Computational design of a minibinder against a Wolbachia addiction module toxin

The target is a putative addiction module toxin from an unclassified Wolbachia.

Target sequence: MEPKEYKIKFLESVDKKDLPRIPKKERETIKKAIAERLKTDPANRGEALRYGLKGYRRLKVGKCRVVYQINVIQYLVTVVSIKYRKDVYKKKIKSV

Starting binder sequence: ELKKELEKSLEEAFKILKIFMKKYPKVKKELDSLLSDVVDVEVDLMDGEDYEKNAKILYNFATAFEKIAKKNNVEISDESKKIFNEFRKKFPQ

Structure prediction before any mutation:
């Protein structure tokens, strides 16, 4: 059996609150990158959230932290948050 | 300290949201914005950022949740009301 692709849904709050905080020219590229990373095997991407949001995972996509939930029965990934990283403004420039 | 209080309160907020969204599907769309706020707090905690900002988010979560419940004529359990009062007490403005 071929692995099934998941459908990717973005919450309305993501479209209204999160995406406008991303530079306009990056928005479609970020949405496409999220969909590509998550359409196959989303349970093995990213990391599980730690502080009580069981069933949610966080994935780093470019400058963004993306939080999503997986419905394995319906083959649906719901993106519930896209948070643009702030380290560009306050990050110390030191090699690690 | 504040980080530990935020961590505990995130668990409480998520449990209350999950129960309400399952019990009252008609209210789910309004609650998705509160879920997004709780998720944002957890992302900041994982990055070790903005504890004071995130305390204000949880303070406001309690009032925003109660407002949504009243608007939709749905009851909040006494246990959840107690948790919301604790949020407003321990995360002052």
């Amino acid at each position: 059996m071929e692995p099934k692709e998941y459908k990717i849904k973005f919450l309305e709050s993501v479209d209204k609150k999160d995406l406008p905080r991303i530079p306009k020219k990056e928005r479609e590229t970020i949405k496409k990158a999220i969909a590509e990373r998550l359409k196959t095997d989303p349970a093995n991407r990213g990391e599980a959230l730690r502080y009580g949001l069981k069933g949610y995972r966080r994935l780093k996509v470019g400058k963004c932290r993306v939080v999503y939930q997986i419905n394995v029965i319906q083959y649906l990934v719901t993106v519930v948050s896209i948070k643009y990283r702030k380290d560009v403004y306050k990050k110390k420039i030191k090699s690690v | 300290e504040l980080k530990k209080e935020l961590e505990k309160s995130l668990e409480e907020a998520f449990k209350i949201l999950k129960i309400f969204m399952k019990k009252y599907p008609k209210v789910k769309k309004e609650l998705d914005s509160l879920l997004s706020d709780v998720v944002d707090v957890e992302v900041d905690l994982m990055d070790g950022e903005d504890y004071e900002k995130n305390a204000k988010i949880l303070y406001n979560f309690a009032t925003a949740f109660e407002k949504i419940a009243k608007k939709n004529n749905v009851e909040i359990s006494d246990e959840s009301k107690k948790i919301f009062n604790e949020f407003r007490k321990k995360f002052p403005q």

All structures here are modelled, and each change in binding reflects how a structure prediction model rated that variant's interface; nothing was measured.

The first design carried one edit, Val43→Ala, in the binder's second helix. Once it was made, the interaction with the target was predicted to be strengthened, and Ala43 entered the baseline. Val43 had lain against the target's Arg58, Arg65 and Lys83. Ala43 kept contact with Arg65, and its backbone hydrogen-bonded to Arg58. Nearby, binder Asp40 and Asp44 now paired with Arg65, while Asp47 gave up that partner and kept Arg58. A smaller side chain probably let the acids settle better around these basic residues.

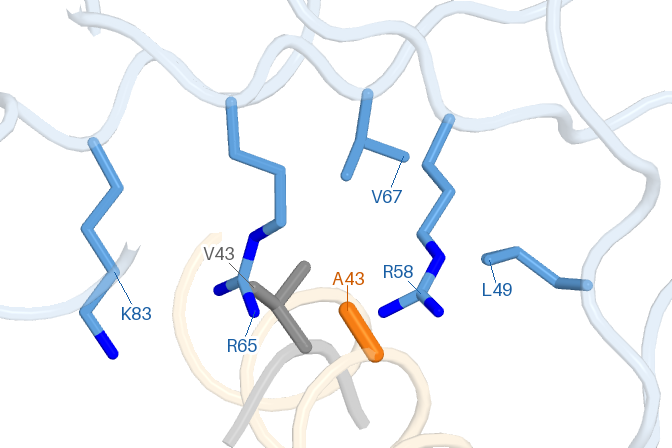
Close-up of Val43→Ala, with the old side chain in gray, the new one in orange and target residues Leu49, Arg58, Arg65, Val67 and Lys83 in blue. Here and below, any dashes link polar atoms that lie close in one sampled model; a bond that most other predictions lack is treated as absent in the text.

The second design tested Glu11→Lys, in the binder's first helix. Under this edit the modelled interface became neither stronger nor weaker, so the baseline stood. Glu11 had no lasting contact with the target, whereas Lys11 rested on the target's Tyr51. Elsewhere, binder Asp37 formed a salt bridge with the target's Lys17. The added contacts brought no predicted gain, which suggests they were weak or offset by something the model doesn't show.

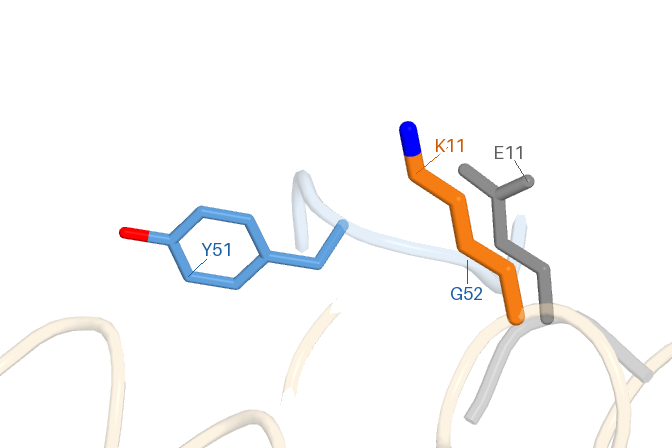
Close-up of Glu11→Lys beside target residues Tyr51 and Gly52.

Two edits came together in the third design: Glu7→Gln in the first helix and Asp44→Glu in the second. The verdict was an equivalent binder, by prediction, and neither edit was kept. Gln7 still hydrogen-bonded to the target's Tyr51 and lay against it, as Glu7 had. Glu44 kept the salt bridge to Arg65. Binder Leu10 lost its contact with Tyr51. Both replacements resemble the originals in size and polarity, which may be why so little changed.

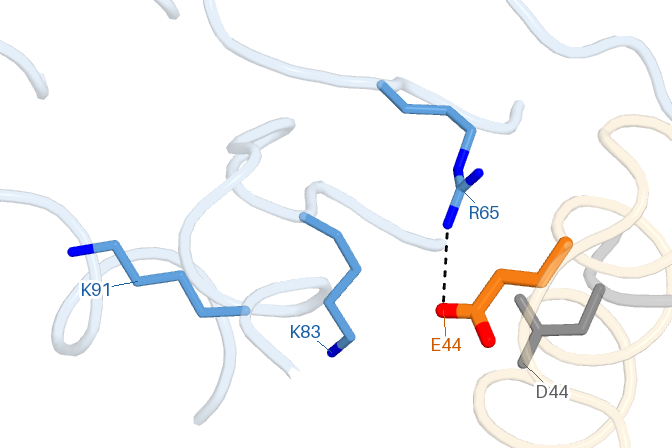
Close-up of Asp44→Glu, with target residues Arg65, Lys83 and Lys91.

The fourth design combined Glu7→Arg with Glu11→Lys, both on the first helix. As a result, predicted affinity increased, and both edits joined the baseline. Arg7 lost the hydrogen bond to Tyr51 but still lay against that ring, and Lys11 now touched it too. Positive side chains often sit well against aromatic rings, which may have helped. Since Lys11 alone had changed nothing, Arg7 probably mattered, either by itself or in combination; it was not tried alone.

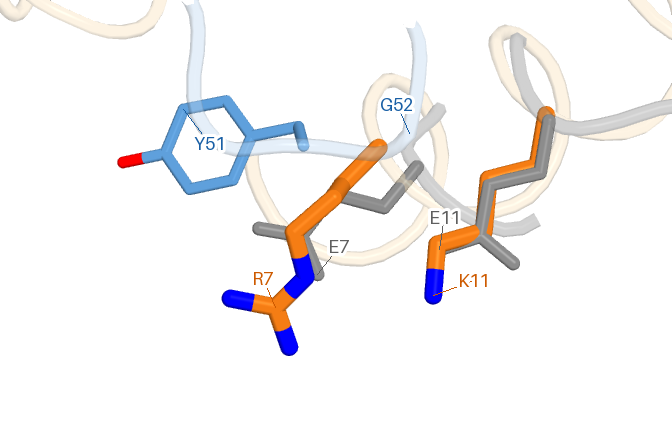
Close-up of Glu7→Arg and Glu11→Lys around target residues Tyr51 and Gly52.

In the fifth design, Asp32→Trp replaced a small acid in the second helix with a large aromatic. Modelled in complex with the target, this variant looked like a far weaker binder, and Asp32 stayed. Asp32 had rested against the target's Leu11. Trp32 made only slight contact with Leu11 and Ser13, and the neighboring salt bridge between binder Lys29 and target Glu12 disappeared. The bulk of tryptophan was probably poorly accommodated here.

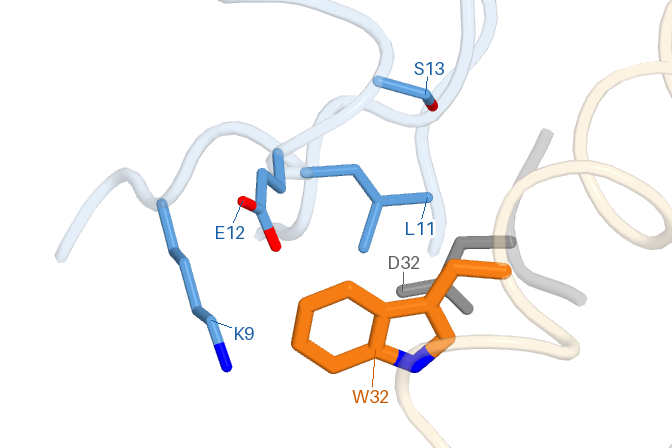
Close-up of Asp32→Trp, with target residues Lys9, Leu11, Glu12 and Ser13.

Lys11→Gln returned to the first helix. Evaluated for its effect on binding, this edit drew a neutral computed call, leaving Lys11 in the baseline. The lysine had lain against the target's Tyr51; Gln11 instead used its side chain to hydrogen-bond with that residue's backbone. One modest polar contact seems to have replaced another, and the positive charge at position 11 doesn't appear essential.

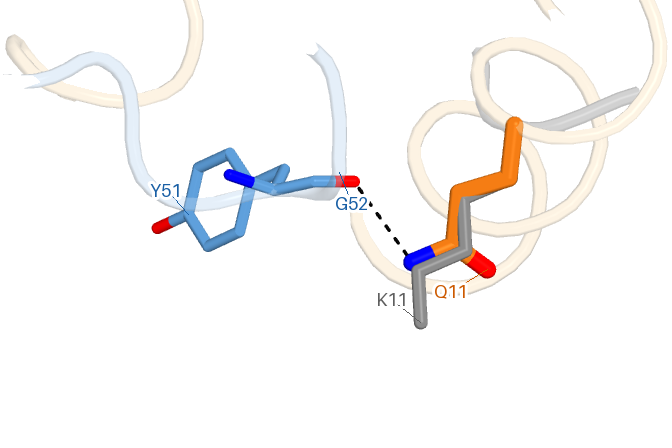
Close-up of Lys11→Gln, with target residues Tyr51 and Gly52.

The seventh design paired Leu45→His with Asp47→Asn, both in the second helix. Once they were made, the interaction was predicted to be severely undermined, and the baseline kept its leucine and aspartate. Leu45 had lain against the target's Tyr51, which His45 hardly reached. Asp47 had formed a salt bridge with Arg58; Asn47, with no charge, had only marginal contact with Arg58 and Arg65. Losing a greasy contact and a charge pair together could account for the drop, but the two edits can't be separated here.

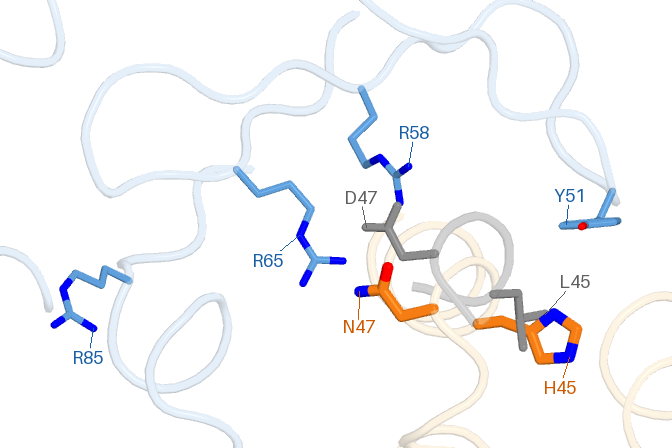
Close-up of Leu45→His and Asp47→Asn, with target residues Tyr51, Arg58, Arg65 and Arg85.

Asp40→Glu lengthened an acid in the second helix. Under this edit, the interface was predicted to be neither stronger nor weaker, and Asp40 remained. Asp40 had bridged to the target's Arg65 and hydrogen-bonded to Ser81. Glu40 lost both and lay near Asp18, a target residue of the same charge. In compensation, binder Asp47 paired with Arg65 and Asp50 with Lys83. These new salt bridges may have made up for the lost ones.

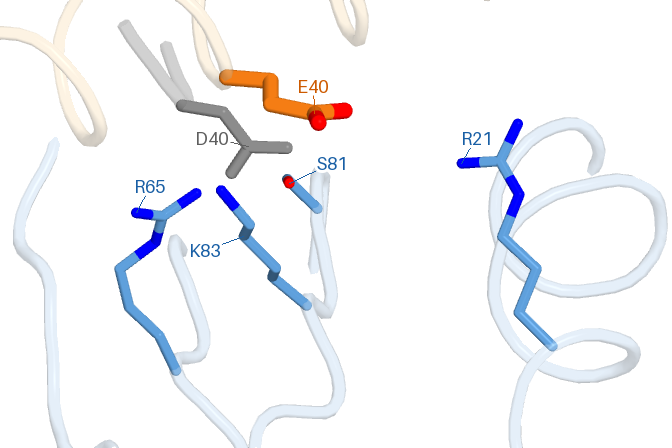
Close-up of Asp40→Glu, with target residues Arg21, Arg65, Ser81 and Lys83.

Lys11→Leu put a greasy side chain at the first-helix position already tried with glutamine. The verdict was once more a computed equivalent, and Lys11 was retained. Its contact with the target's Tyr51 gave way to one between Leu11 and Gly52. Charged, polar and greasy side chains all performed alike here, so this spot probably contributes little on its own.

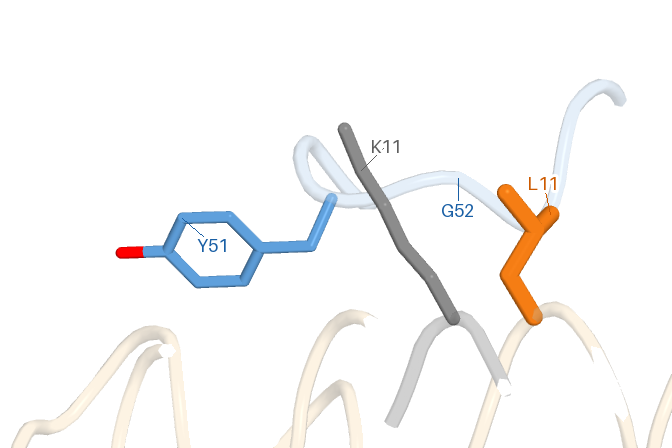
Close-up of Lys11→Leu, with target residues Tyr51 and Gly52.

The tenth design joined Ala43→Val, which restored the starting residue, to Leu45→Ile, two positions along the second helix. As a result, predicted affinity decreased, and both edits were dropped. Val43 touched the target's Arg58 and Arg65 but lost the backbone hydrogen bond to Arg58. Ile45 still lay against Tyr51. Binder Asp40 and Asp44 lost their salt bridges to Arg65, while Asp47 gained one. This reverses the rearrangement seen with Val43→Ala, so the valine is a likely contributor, though the isoleucine can't be cleared.

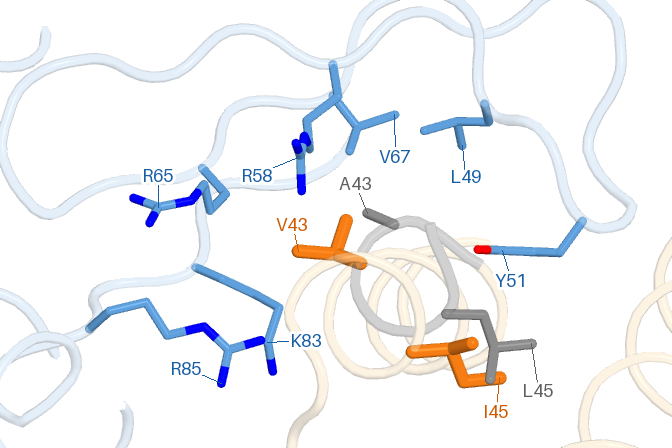
Close-up of Ala43→Val and Leu45→Ile, with target residues Leu49, Tyr51, Arg58, Arg65, Val67, Lys83 and Arg85.

Asp47→His was tried alone in the second helix. In the modelled complex, the variant seemed a much weaker binder, so Asp47 stayed. The aspartate's salt bridge with the target's Arg58 became a hydrogen bond and some packing from His47. Binder Asp40 also lost its pairing with Arg65, although Glu49 gained one. Histidine lacks aspartate's firm negative charge, and that is the probable weakness opposite an arginine.

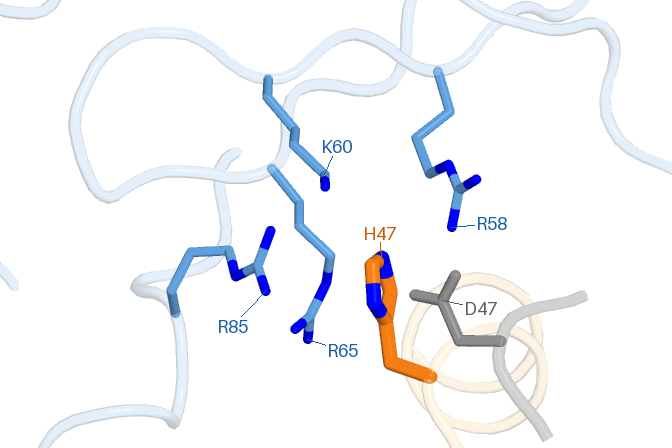
Close-up of Asp47→His, with target residues Arg58, Lys60, Arg65 and Arg85.

The twelfth design made Leu35→Gly in the second helix and Glu49→Leu in the loop after it. The call on predicted binding was strongly unfavorable, and neither edit was carried forward. Leu35 had packed against the target's Tyr56 and Val80, and Glu49 had paired with Arg85. The model couldn't place this variant reliably, so its new contacts can't be read. Glycine removes a greasy side chain and leucine removes a charge; either loss could have hurt.

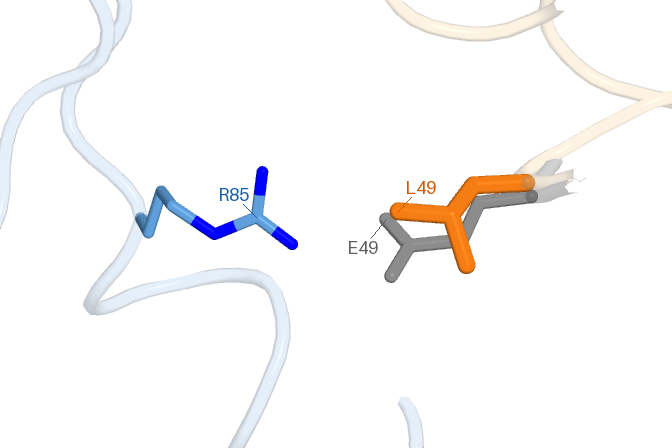
Close-up of Glu49→Leu, with the variant laid onto the earlier design's pose and target residue Arg85 shown.

Leu35→Trp took the same second-helix position in the other direction, toward greater size. Once it was made, the interaction was predicted to be weakened, and Leu35 was kept. Trp35 packed against the target's Tyr56 and hydrogen-bonded to it, but lost contact with Val80. The site probably suits a greasy side chain of leucine's size better than a bulkier one.

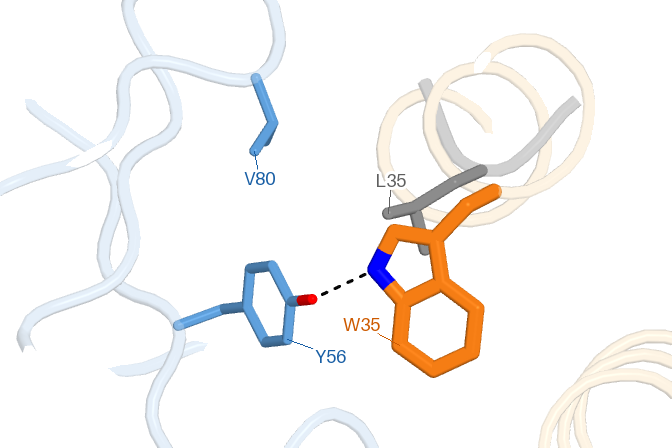
Close-up of Leu35→Trp, with target residues Tyr56 and Val80.

Lys3→Glu, near the start of the first helix, was combined with Ala43→Glu in the second. Under this pair, the interface was predicted to become far weaker, and the baseline was unchanged. Glu3, like Lys3, only grazed the target's Tyr51. Glu43 bridged to Arg58 and stayed against Arg65, but the whole binder shifted. Lys11 lost Tyr51, Asp32 lost Leu11 and Ser33 lost its hydrogen bond to Lys17. New contacts from Ser36 to Lys83 and Asp47 to Arg65 didn't compensate. The larger, charged side chain at position 43 may have forced the shift.

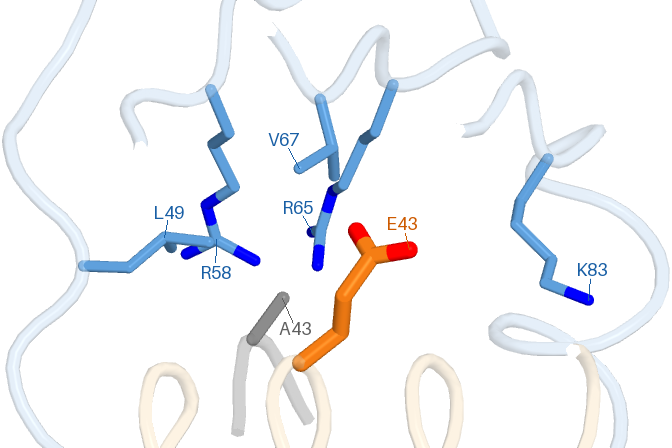
Close-up of Ala43→Glu, with target residues Leu49, Arg58, Arg65, Val67 and Lys83.

Asp40→Asn removed a charge from the second helix while nearly keeping the side chain's size. The verdict was a computed equivalent, and Asp40 stayed. Asparagine hydrogen-bonded to both Arg65 and Ser81 of the target, the same two partners aspartate had held. Keeping those polar contacts probably offset the missing charge.

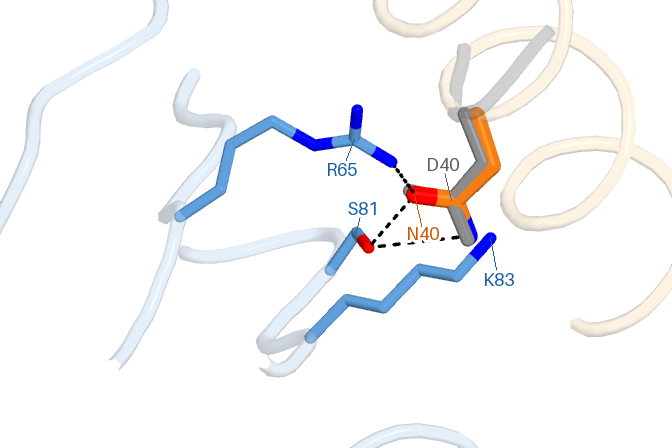
Close-up of Asp40→Asn, with target residues Arg65, Ser81 and Lys83.

The sixteenth design carried Phe14→Lys in the first helix and Lys29→Arg in the second. As a result, predicted affinity fell, and both edits were set aside. Phe14 had packed against the target's Leu53 and Tyr56, while Lys14 touched only Gly52. Arg29 preserved the salt bridge with Glu12. Binder Lys11 also lost Tyr51. Trading an aromatic ring for a charge in a greasy patch is the likelier cause, though the edits weren't separated.

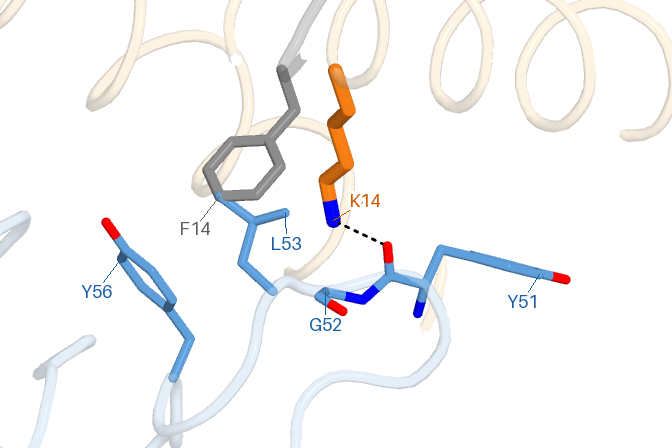
Close-up of Phe14→Lys, with target residues Tyr51, Gly52, Leu53 and Tyr56.

Val39→Ala and Asp47→Thr were made together in the second helix. In the modelled complex, this variant seemed a weaker binder, and neither edit was adopted. Val39 had packed against the target's Leu53, Tyr56, Val67 and Val80; Ala39 kept only Val67. Thr47 lost the salt bridge to Arg58 and scarcely touched it. Less greasy surface and a missing charge both plausibly cost binding, in unknown shares.

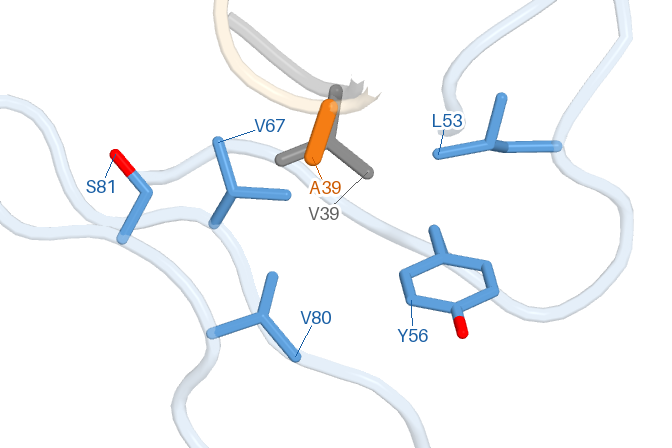
Close-up of Val39→Ala, with target residues Leu53, Tyr56, Val67, Val80 and Ser81.

Glu42→Ser shortened a side chain in the second helix. The predicted effect on binding was favorable, and Ser42 joined the baseline. Glu42 had packed against the target's Leu49, Tyr51 and Leu53, and hydrogen-bonded to the backbone of Arg50, Tyr51 and Leu53. Ser42 kept only the bond to Arg50's backbone and the packing on Leu53. Binder Asp50 gained a salt bridge with Lys86. Fewer local contacts don't explain a gain; the new salt bridge may be part of it.

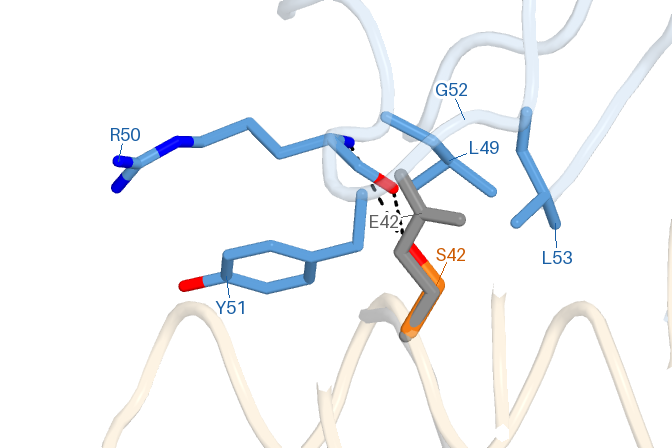
Close-up of Glu42→Ser, with target residues Leu49, Arg50, Tyr51, Gly52 and Leu53.

Asn73→Gly changed a loop residue. Once it was made, the interaction was predicted to hold as in the baseline, and Asn73 remained. Neither residue had a steady contact with the target, which fits the flat result. Binder Ser42 picked up packing on Leu49, without evident benefit.

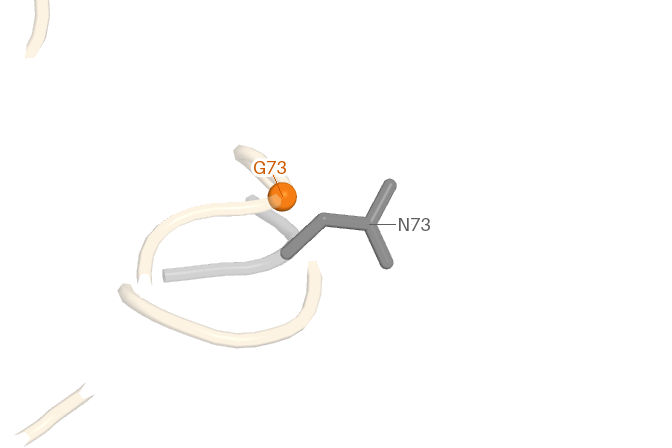
Close-up of Asn73→Gly, with no target residue close enough to be drawn.

The best design overall was therefore the one carrying Glu7→Arg, Glu11→Lys, Glu42→Ser and Val43→Ala, predicted to bind far better than the start.

Best design sequence: ELKKELRKSLKEAFKILKIFMKKYPKVKKELDSLLSDVVDVSADLMDGEDYEKNAKILYNFATAFEKIAKKNNVEISDESKKIFNEFRKKFPQ

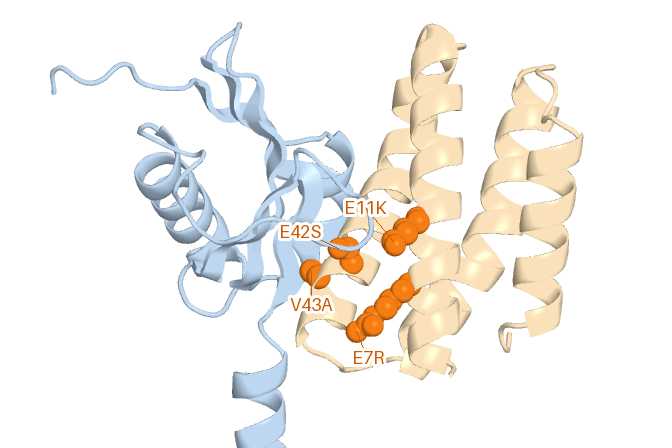
The whole final complex, with the target in pale blue, the binder in pale orange and the side chains that differ from the start as orange spheres.

For this target, the predictions favor a second helix that is greasy where it meets Leu53, Tyr56, Val67 and Val80, and acidic where it meets Arg58 and Arg65. Leucine at 35 did better than tryptophan, and glycine there came with a large loss, though alongside another edit. Valine at 39 and phenylalanine at 14 look worth keeping, but their replacements were tested only in pairs. Leucine at 45 carries the same caveat.

Aspartate at 47 has the clearest case among the charges: histidine alone was far worse, and asparagine and threonine appeared only in weakened pairs. Position 40 is more forgiving, accepting glutamate or asparagine. Position 43 favors small alanine over valine, and glutamate there coincided with a shifted pose. Serine at 42 was preferred to glutamate, for reasons the contacts leave unclear.

On the first helix, arginine at 7 with lysine at 11 suits Tyr51, although position 11 alone tolerated several chemistries. The predictions advise against a bulky aromatic at 32, and against giving up greasy packing or the charge facing Arg58.